# Design review: an antibody Fv against SUMO1-B

The target is small ubiquitin-related modifier 1-B from Xenopus laevis.

Target sequence (residues cited without a prefix): MSDQEAKPSSEDLGDKKEGGDYIKLKVIGQDSSEIHFKVKMTTHLKKLKESYCQRQGVPMNSLRFLFEGQRISDHQTPKELGMEEEDVIEVYQEQTGG

Starting Fv (heavy chain H: and light chain L:, each numbered sequentially): VH: QVQLQESGPGLVKPSETLSLTCTVSGFSIDISVLHWVRQAPGKGLEWLGVIIFGSNPHYNTPFTSRLTISVDTSKNQFSLKLSSVTAADTAVYYCARHASFLLDHWGQGTLVTVSS VL: EIVLTQSPDFQSVTPKEKVTITCRASQSVPKLLHWYQQKPDQSPKLLIKHAKRLASGIPSRFSGSGSGTDFTLTINSLEAEDAATYYCQQYHGNTMTFGQGTKLEIK

Predicted starting complex, target first:
């Protein structure tokens, strides 16, 4: 289970893990709630999407994840997208036509 | 590359509806978050509203009764309509793309003058 | 609504000086405060994202800092081309606000 609950009034303590394979990403919903994930730079982001959806109790295909205005595909990695420590992923409801 | 371009009449009569279109390229509107921002001459930036994925608009409170933001996905365009305009609505109008809660790309802006 | 208040409204500056502009939020915001530069007759250009990260192509003489309610944009050795109006911006709950702007002019 993730031990990170999104309620960041920002944890500005400077306790950062420098170097290594992992970065912290902030996943922020439309209600401005935050959940933080620590991922390897080479991890397929499908794993982050699945973990978030499981935490929210919703199906995988019910949410849309964006980085810098672009939809994140399941096979993409933080490295491929040029993500850095504390980068932001936005989450929206997937919309169904008509 | 990502581009946004505003278009529409530069002159609108008082009490009529101001109507602008933003044509985008280099990205898809139906998976994007897009904003309208305006700037009266010599004044600061004023946020008007946002449309999320072409169908979920949110408007700045003073404009909720007069403003409509909508999308034409087939033309890769989104639009602004502001009804019942007055001289106070004279401004440069910008469309802009949302990325990570900021506006990373802006159109060049189009001046709309409200005058008899 | 989160109100952003910049200081000063206007400053006449000399090249090579260090310039500091502040932005105060009416409520605590995450580190999701951003800065834009706007030159006369141009669109705003993203300058600083997430309080402290330089946008692509922005010279290193620009820096940002702050958290909570108090944020600062610093220009460390002003150049003539930095004469512009600067805006801070935040987005929360599907609502965006800008500061009123700070205009820098060259003496």

All structures are computer models, and every effect on binding is predicted from them rather than measured.

## 1. H:H98→K

Once H:H98→K is made in CDR-H3, the predicted interaction with the target is undermined. The histidine hydrogen-bonds to E90, whereas the lysine bonds to Q30 and Y92. H:I31 gains packing, but H:F53 leaves R64 and L66, and L:H92 loses its bond to S32. A long, charged side chain may fit poorly here despite the nearby acid. The starting design remains the current lead.

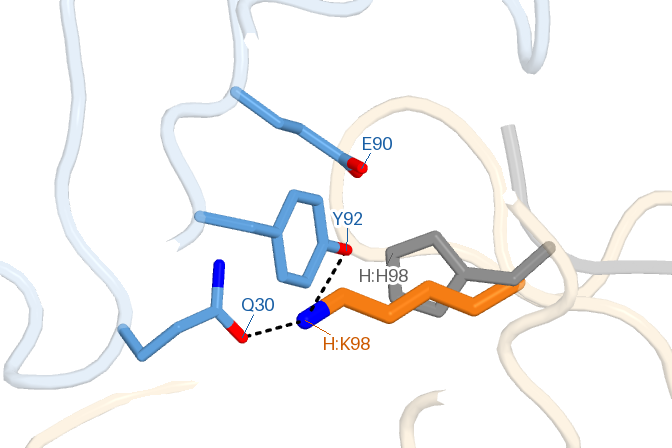
H:H98→K, with the old side chain in gray, the new one in orange and target residues Q30, E90 and Y92 in blue. Dashes in these pictures mark polar contacts in a single prediction; only those that persist from model to model count as bonds in the text.

## 2. H:D30→Q, H:F53→V and H:H98→R

Judged against the current lead, H:D30→Q, H:F53→V and H:H98→R together confer diminished predicted binding. The arginine forms a salt bridge with E90 and bonds to Q30 and Y92. In CDR-H2, however, valine trades the ring's packing on R64, L66 and Y92 for backbone hydrogen bonds. H:30 in CDR-H1 only grazes the target either way. No single mutation can be blamed, but the new salt bridge does not rescue the set.

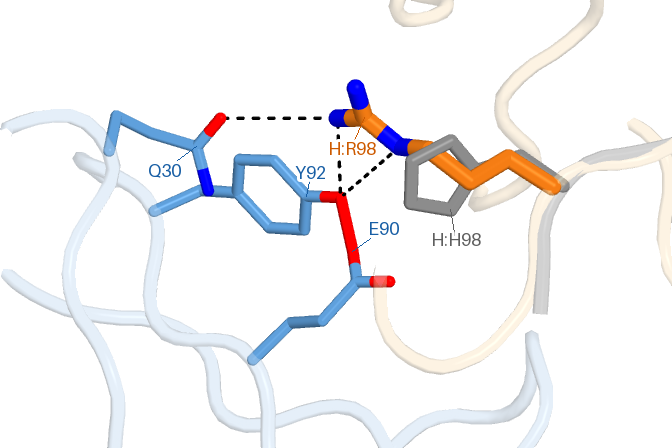
H:H98→R beside target residues Q30, E90 and Y92.

## 3. H:I31→D

Carrying H:I31→D in CDR-H1, the modelled complex appears more stable than the current lead. Isoleucine only brushes R64, G69 and R71, while aspartate forms a salt bridge with R64. The likely benefit is that an underused hydrophobic group gives way to a charge that complements this basic patch. This mutant becomes the current lead.

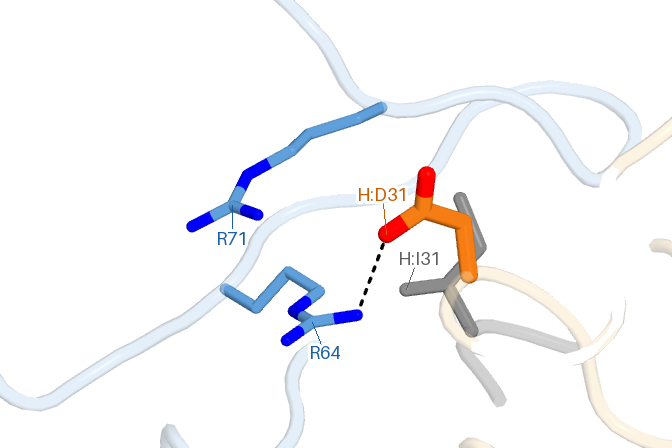
H:I31→D beside target residues R64 and R71.

## 4. H:D31→E, H:S100→Y and L:Y91→T

The mutant with H:D31→E, H:S100→Y and L:Y91→T is flagged in prediction as looser than the current lead. Glutamate pairs with both R64 and R71. The new CDR-H3 tyrosine keeps the backbone bond to E90, lies against F67 and E68, and hydrogen-bonds to E68. L:91 stays marginal. H:F101 loses its packing on V88, a possible cost, but the otherwise richer contacts do not explain the decline.

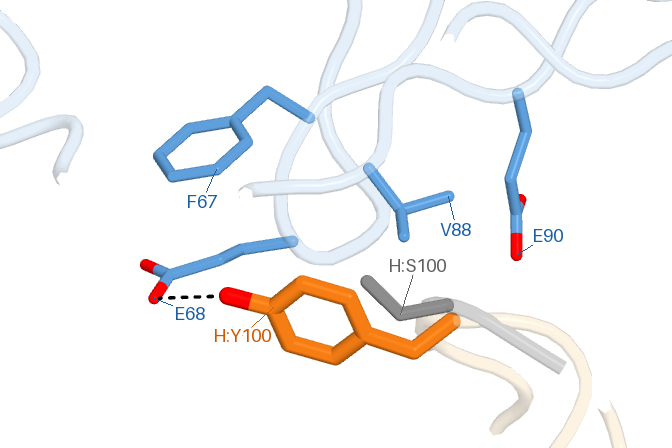
H:S100→Y among target residues F67, E68, V88 and E90.

## 5. L:R53→N

Once L:R53→N is made in CDR-L2, the predicted interaction is preserved about as in the current lead. Arginine forms salt bridges with E84 and D87, and asparagine holds no lasting contact. Those bridges may contribute little, or new packing elsewhere on Q95 and E5 may offset their loss. The current lead keeps arginine.

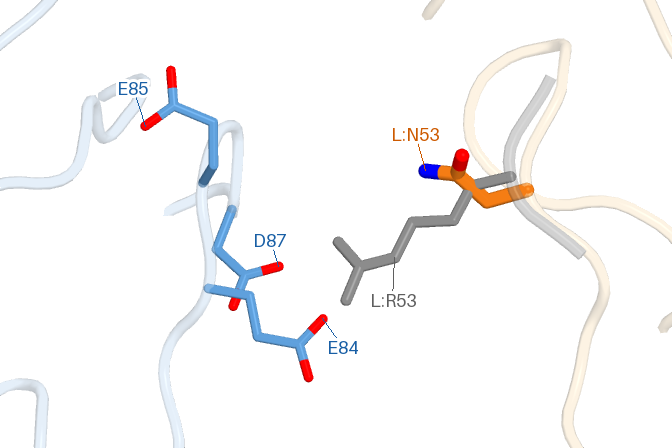
L:R53→N near target residues E84, E85 and D87.

## 6. L:K49→Y

Judged against the current lead, the framework mutation L:K49→Y confers essentially no change in predicted binding. The salt bridge to E68 disappears and tyrosine finds no stable partner, while H:I52 and H:F53 gain packing on Q95. Surface ion pairs often yield little net energy because water competes for both charges, which may apply here. Lysine stays.

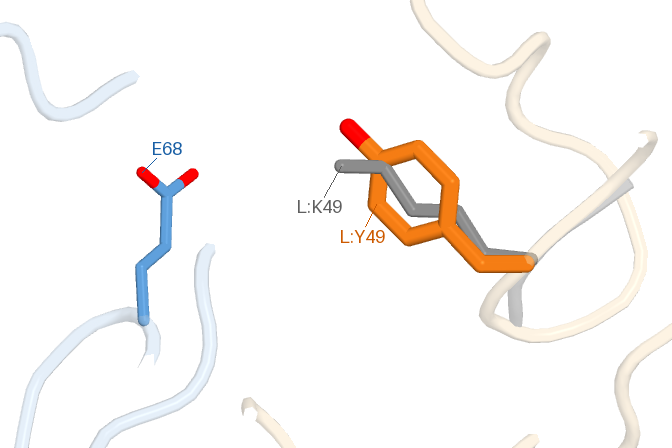
L:K49→Y near target residue E68.

## 7. H:F53→Q

Carrying H:F53→Q, the modelled complex is probably less stable than the current lead. The ring's packing on R64, L66 and Y92 gives way to a backbone bond to R64. The Fv also shifts, gaining polar contacts while L:L32 leaves I28 and L:H50 leaves V88. Any penalty may stem from this wider loss of hydrophobic contact, and the mutation is not kept.

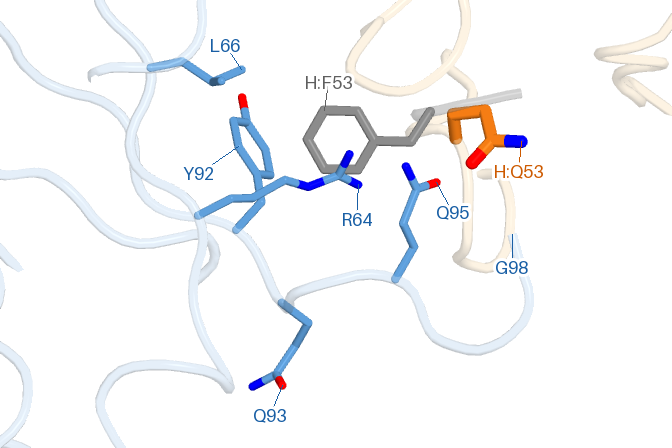
H:F53→Q with target residues including R64, L66, Y92 and Q95.

## 8. L:P30→N

L:P30→N in CDR-L1 is flagged in prediction as slightly tighter than the current lead. Proline has no persistent contact, whereas asparagine hydrogen-bonds to E34, and H:F53 adds packing on Q95. An amide can donate a hydrogen bond to a carboxylate, which proline cannot, and this plausibly explains the small gain. The mutation is carried forward alongside H:D31.

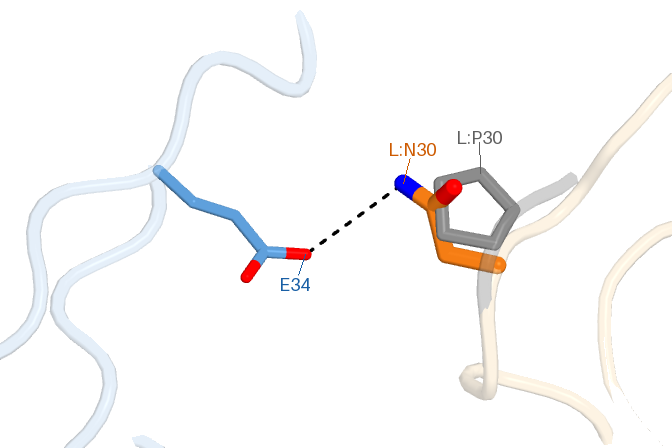
L:P30→N beside target residue E34.

## 9. H:V33→L, L:K49→R and L:Y91→S

Once H:V33→L, L:K49→R and L:Y91→S are made, the predicted interaction stays about as strong as in the current lead. Leucine in CDR-H1 rests on Y92 as valine does, arginine maintains the E68 salt bridge, and L:91 in CDR-L3 still only skims the target. The two conservative exchanges seem to do the same jobs as before. None of the three is adopted.

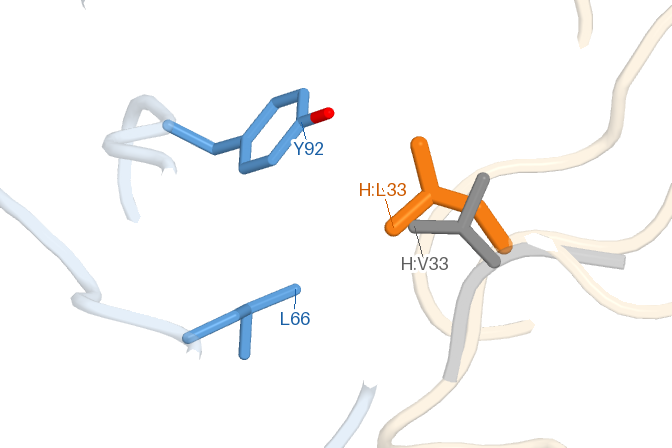
H:V33→L beside target residues L66 and Y92.

## 10. L:G93→N

Judged against the current lead, L:G93→N in CDR-L3 confers no appreciable change in predicted binding. A faint contact with Q30 becomes a hydrogen bond between backbones, which does not use the new side chain. Meanwhile H:F101 loses its backbone bond to E90, and L:R53 its bond to the E85 backbone. Gains and losses may cancel, and glycine stays.

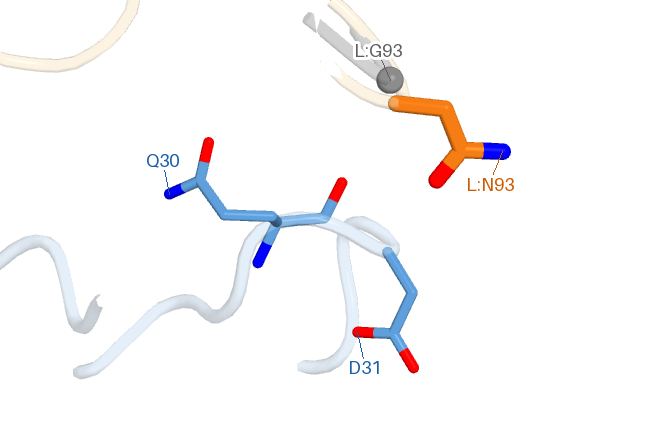
L:G93→N beside target residues Q30 and D31.

## 11. H:F53→K, H:H98→Q and L:R53→K

Carrying H:F53→K, H:H98→Q and L:R53→K, the modelled complex appears about as stable as the current lead. Glutamine reproduces the bonds that H:H98 now makes to E90 and Y92, suggesting that a neutral polar side chain suffices there. L:K53 pairs with E84 and D87. H:K53 loses most of the ring's packing but still lies against Q95, and its backbone bonds to R64. The set is not adopted.

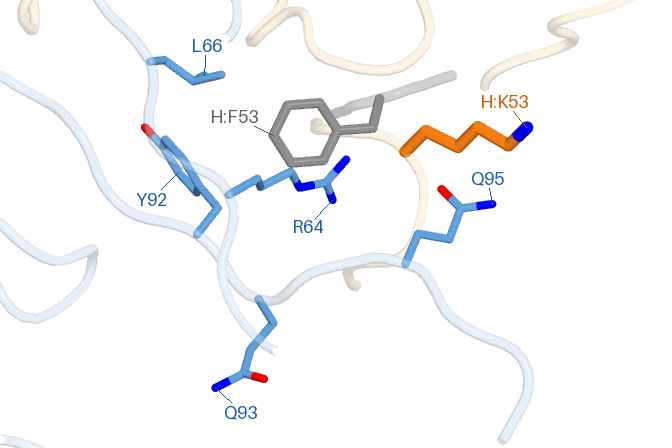
H:F53→K with target residues including R64, L66, Y92 and Q95.

## 12. H:R97→Q, H:F101→R and L:Y91→Q

The mutant with H:R97→Q, H:F101→R and L:Y91→Q is predicted to be practically indistinguishable from the current lead. H:97 and L:91 have little contact before or after. At H:101 in CDR-H3, arginine loses V88 but keeps the packing on I28 and E90, adding a salt bridge to E90 and bonds to S32 and the G29 backbone. These polar contacts may compensate for the missing ring. The current lead is unchanged.

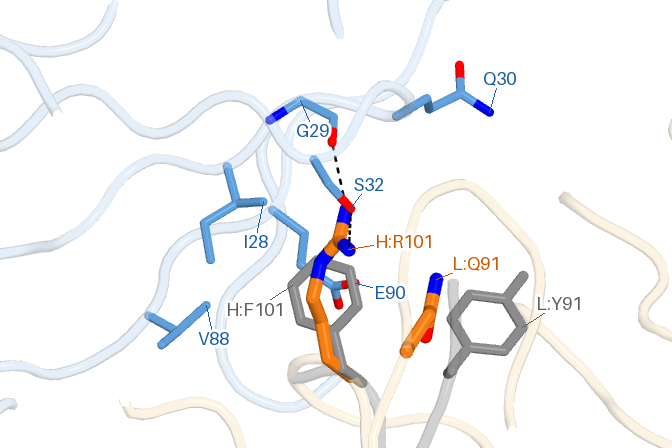
H:F101→R and L:Y91→Q with target residues including I28, G29, S32, V88 and E90.

## 13. H:F53→L

Once H:F53→L is made, the predicted interaction is preserved at about the level of the current lead. Packing on R64, L66, Y92 and Q95 is replaced by a backbone bond to R64, while L:H92 and L:G93 gain contacts with S32. An aromatic ring therefore seems dispensable here, although leucine alone offers no advantage and is not adopted.

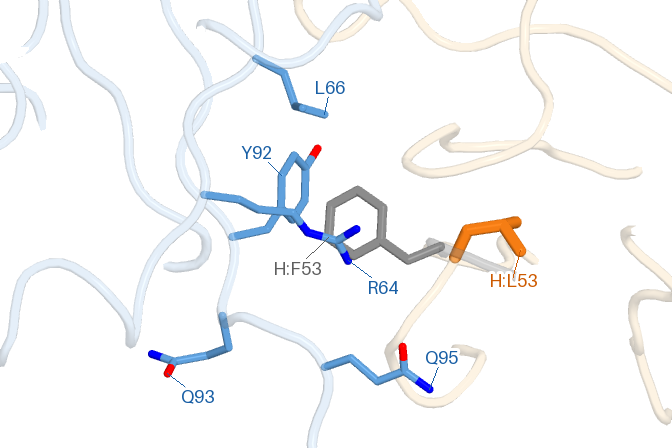
H:F53→L with target residues including R64, L66, Y92 and Q95.

## 14. H:F101→H

Judged against the current lead, H:F101→H confers diminished predicted binding. Histidine still sits against I28 and E90 and hydrogen-bonds to E90, but both it and L:H50 lose their packing on V88. The smaller, more polar ring probably covers these hydrophobic strand residues less well, without the salt bridge and wider bonding that arginine offers. Phenylalanine stays.

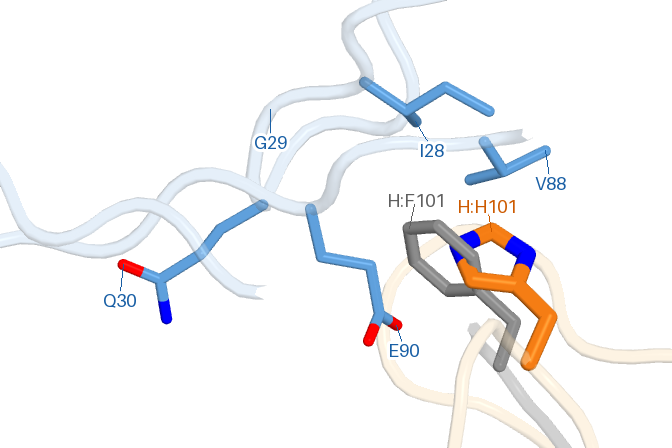
H:F101→H with target residues including I28, V88 and E90.

## 15. H:F53→L, H:S55→I and H:N56→T

Carrying H:F53→L, H:S55→I and H:N56→T, the modelled complex appears slightly more stable than the current lead. H:L53 lies against R64 and Q95, giving up L66 and Y92. Where serine and asparagine only graze Q95, H:I55 packs along Q95, T96 and G97, and H:T56 hydrogen-bonds to Q95. Because leucine alone is neutral, the gain plausibly comes from this closer hold on the target's C-terminal tail, though neither neighbour is tested separately. All three mutations enter the current lead.

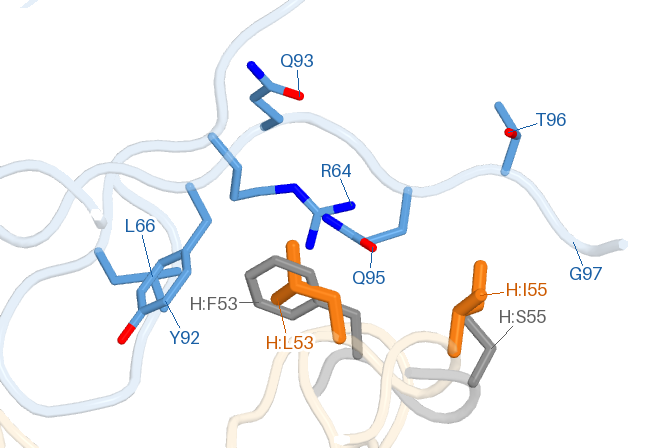
H:F53→L and H:S55→I with target residues including R64, Q95, T96 and G97.

## 16. L:M96→L

L:M96→L in CDR-L3 is flagged in prediction as about level with the current lead. Neither side chain has a sustained contact with the target. Contacts with E34, E68 and V88 drop out elsewhere without an evident penalty, a caution against reading much into any one modelled contact. Methionine stays.

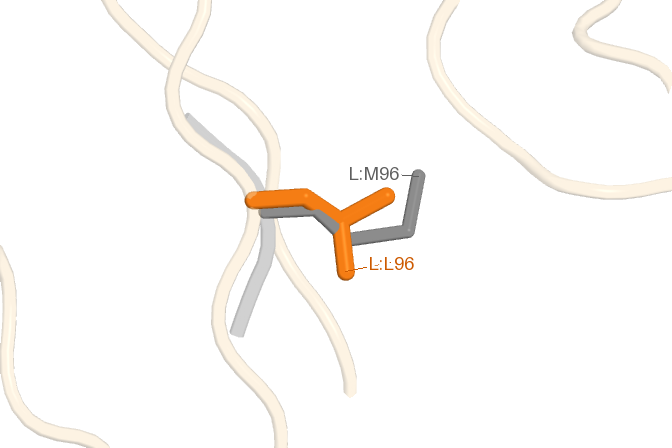
L:M96→L, with no target residue close enough to be drawn.

## 17. L:H92→L

Once L:H92→L is made in CDR-L3, the predicted interaction is undermined relative to the current lead. Histidine both touches S32 and hydrogen-bonds to it, while leucine keeps only the packing. The bond from L:N30 to E34 also goes, and L:K31 comes close to the like-charged K26. The serine hydroxyl appears to favor a polar partner, and histidine stays.

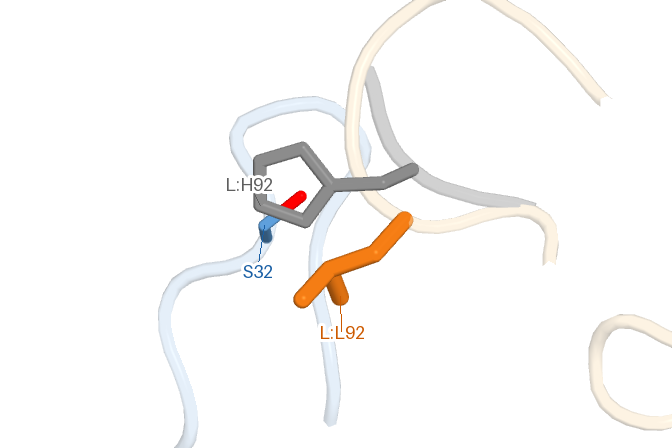
L:H92→L beside target residue S32.

## The final design and what the target favors

The best design overall is mutant 15, which carries H:I31→D, H:F53→L, H:S55→I, H:N56→T and L:P30→N. Its predicted binding is far better than that of the starting design, with moderate confidence in the modelled interface.

Final sequence: VH: QVQLQESGPGLVKPSETLSLTCTVSGFSIDDSVLHWVRQAPGKGLEWLGVIILGITPHYNTPFTSRLTISVDTSKNQFSLKLSSVTAADTAVYYCARHASFLLDHWGQGTLVTVSS VL: EIVLTQSPDFQSVTPKEKVTITCRASQSVNKLLHWYQQKPDQSPKLLIKHAKRLASGIPSRFSGSGSGTDFTLTINSLEAEDAATYYCQQYHGNTMTFGQGTKLEIK

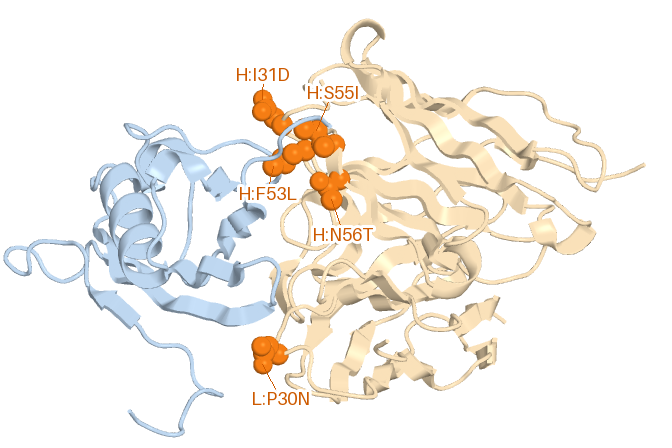
The whole final complex, with the target in pale blue, the binder in pale orange and the side chains that differ from the start as orange spheres.

On the target's strands, the predictions favor a large side chain at H:101, with phenylalanine covering I28 and V88, and a compact hydrogen-bonding residue at H:98 for E90 and Y92. Arginine at H:101 and glutamine at H:98 are tolerated, though each is seen only in combination. Around this core, the predictions favor aspartate at H:31 for R64 and R71, histidine at L:92 for S32, and asparagine at L:30 for E34. In CDR-H2, leucine, isoleucine and threonine at H:53, H:55 and H:56 are modestly favored as a set against R64 and the tail from Q95 to G97.

The salt bridges from L:49 and L:53 each appear dispensable, and the mutations tried at L:93 and L:96 bring no predicted gain. The predictions argue against lysine at H:98, histidine at H:101, leucine at L:92 and probably glutamine at H:53. They also suggest caution with arginine at H:98 and tyrosine at H:100, which add contacts but appear only in combinations predicted to bind less well.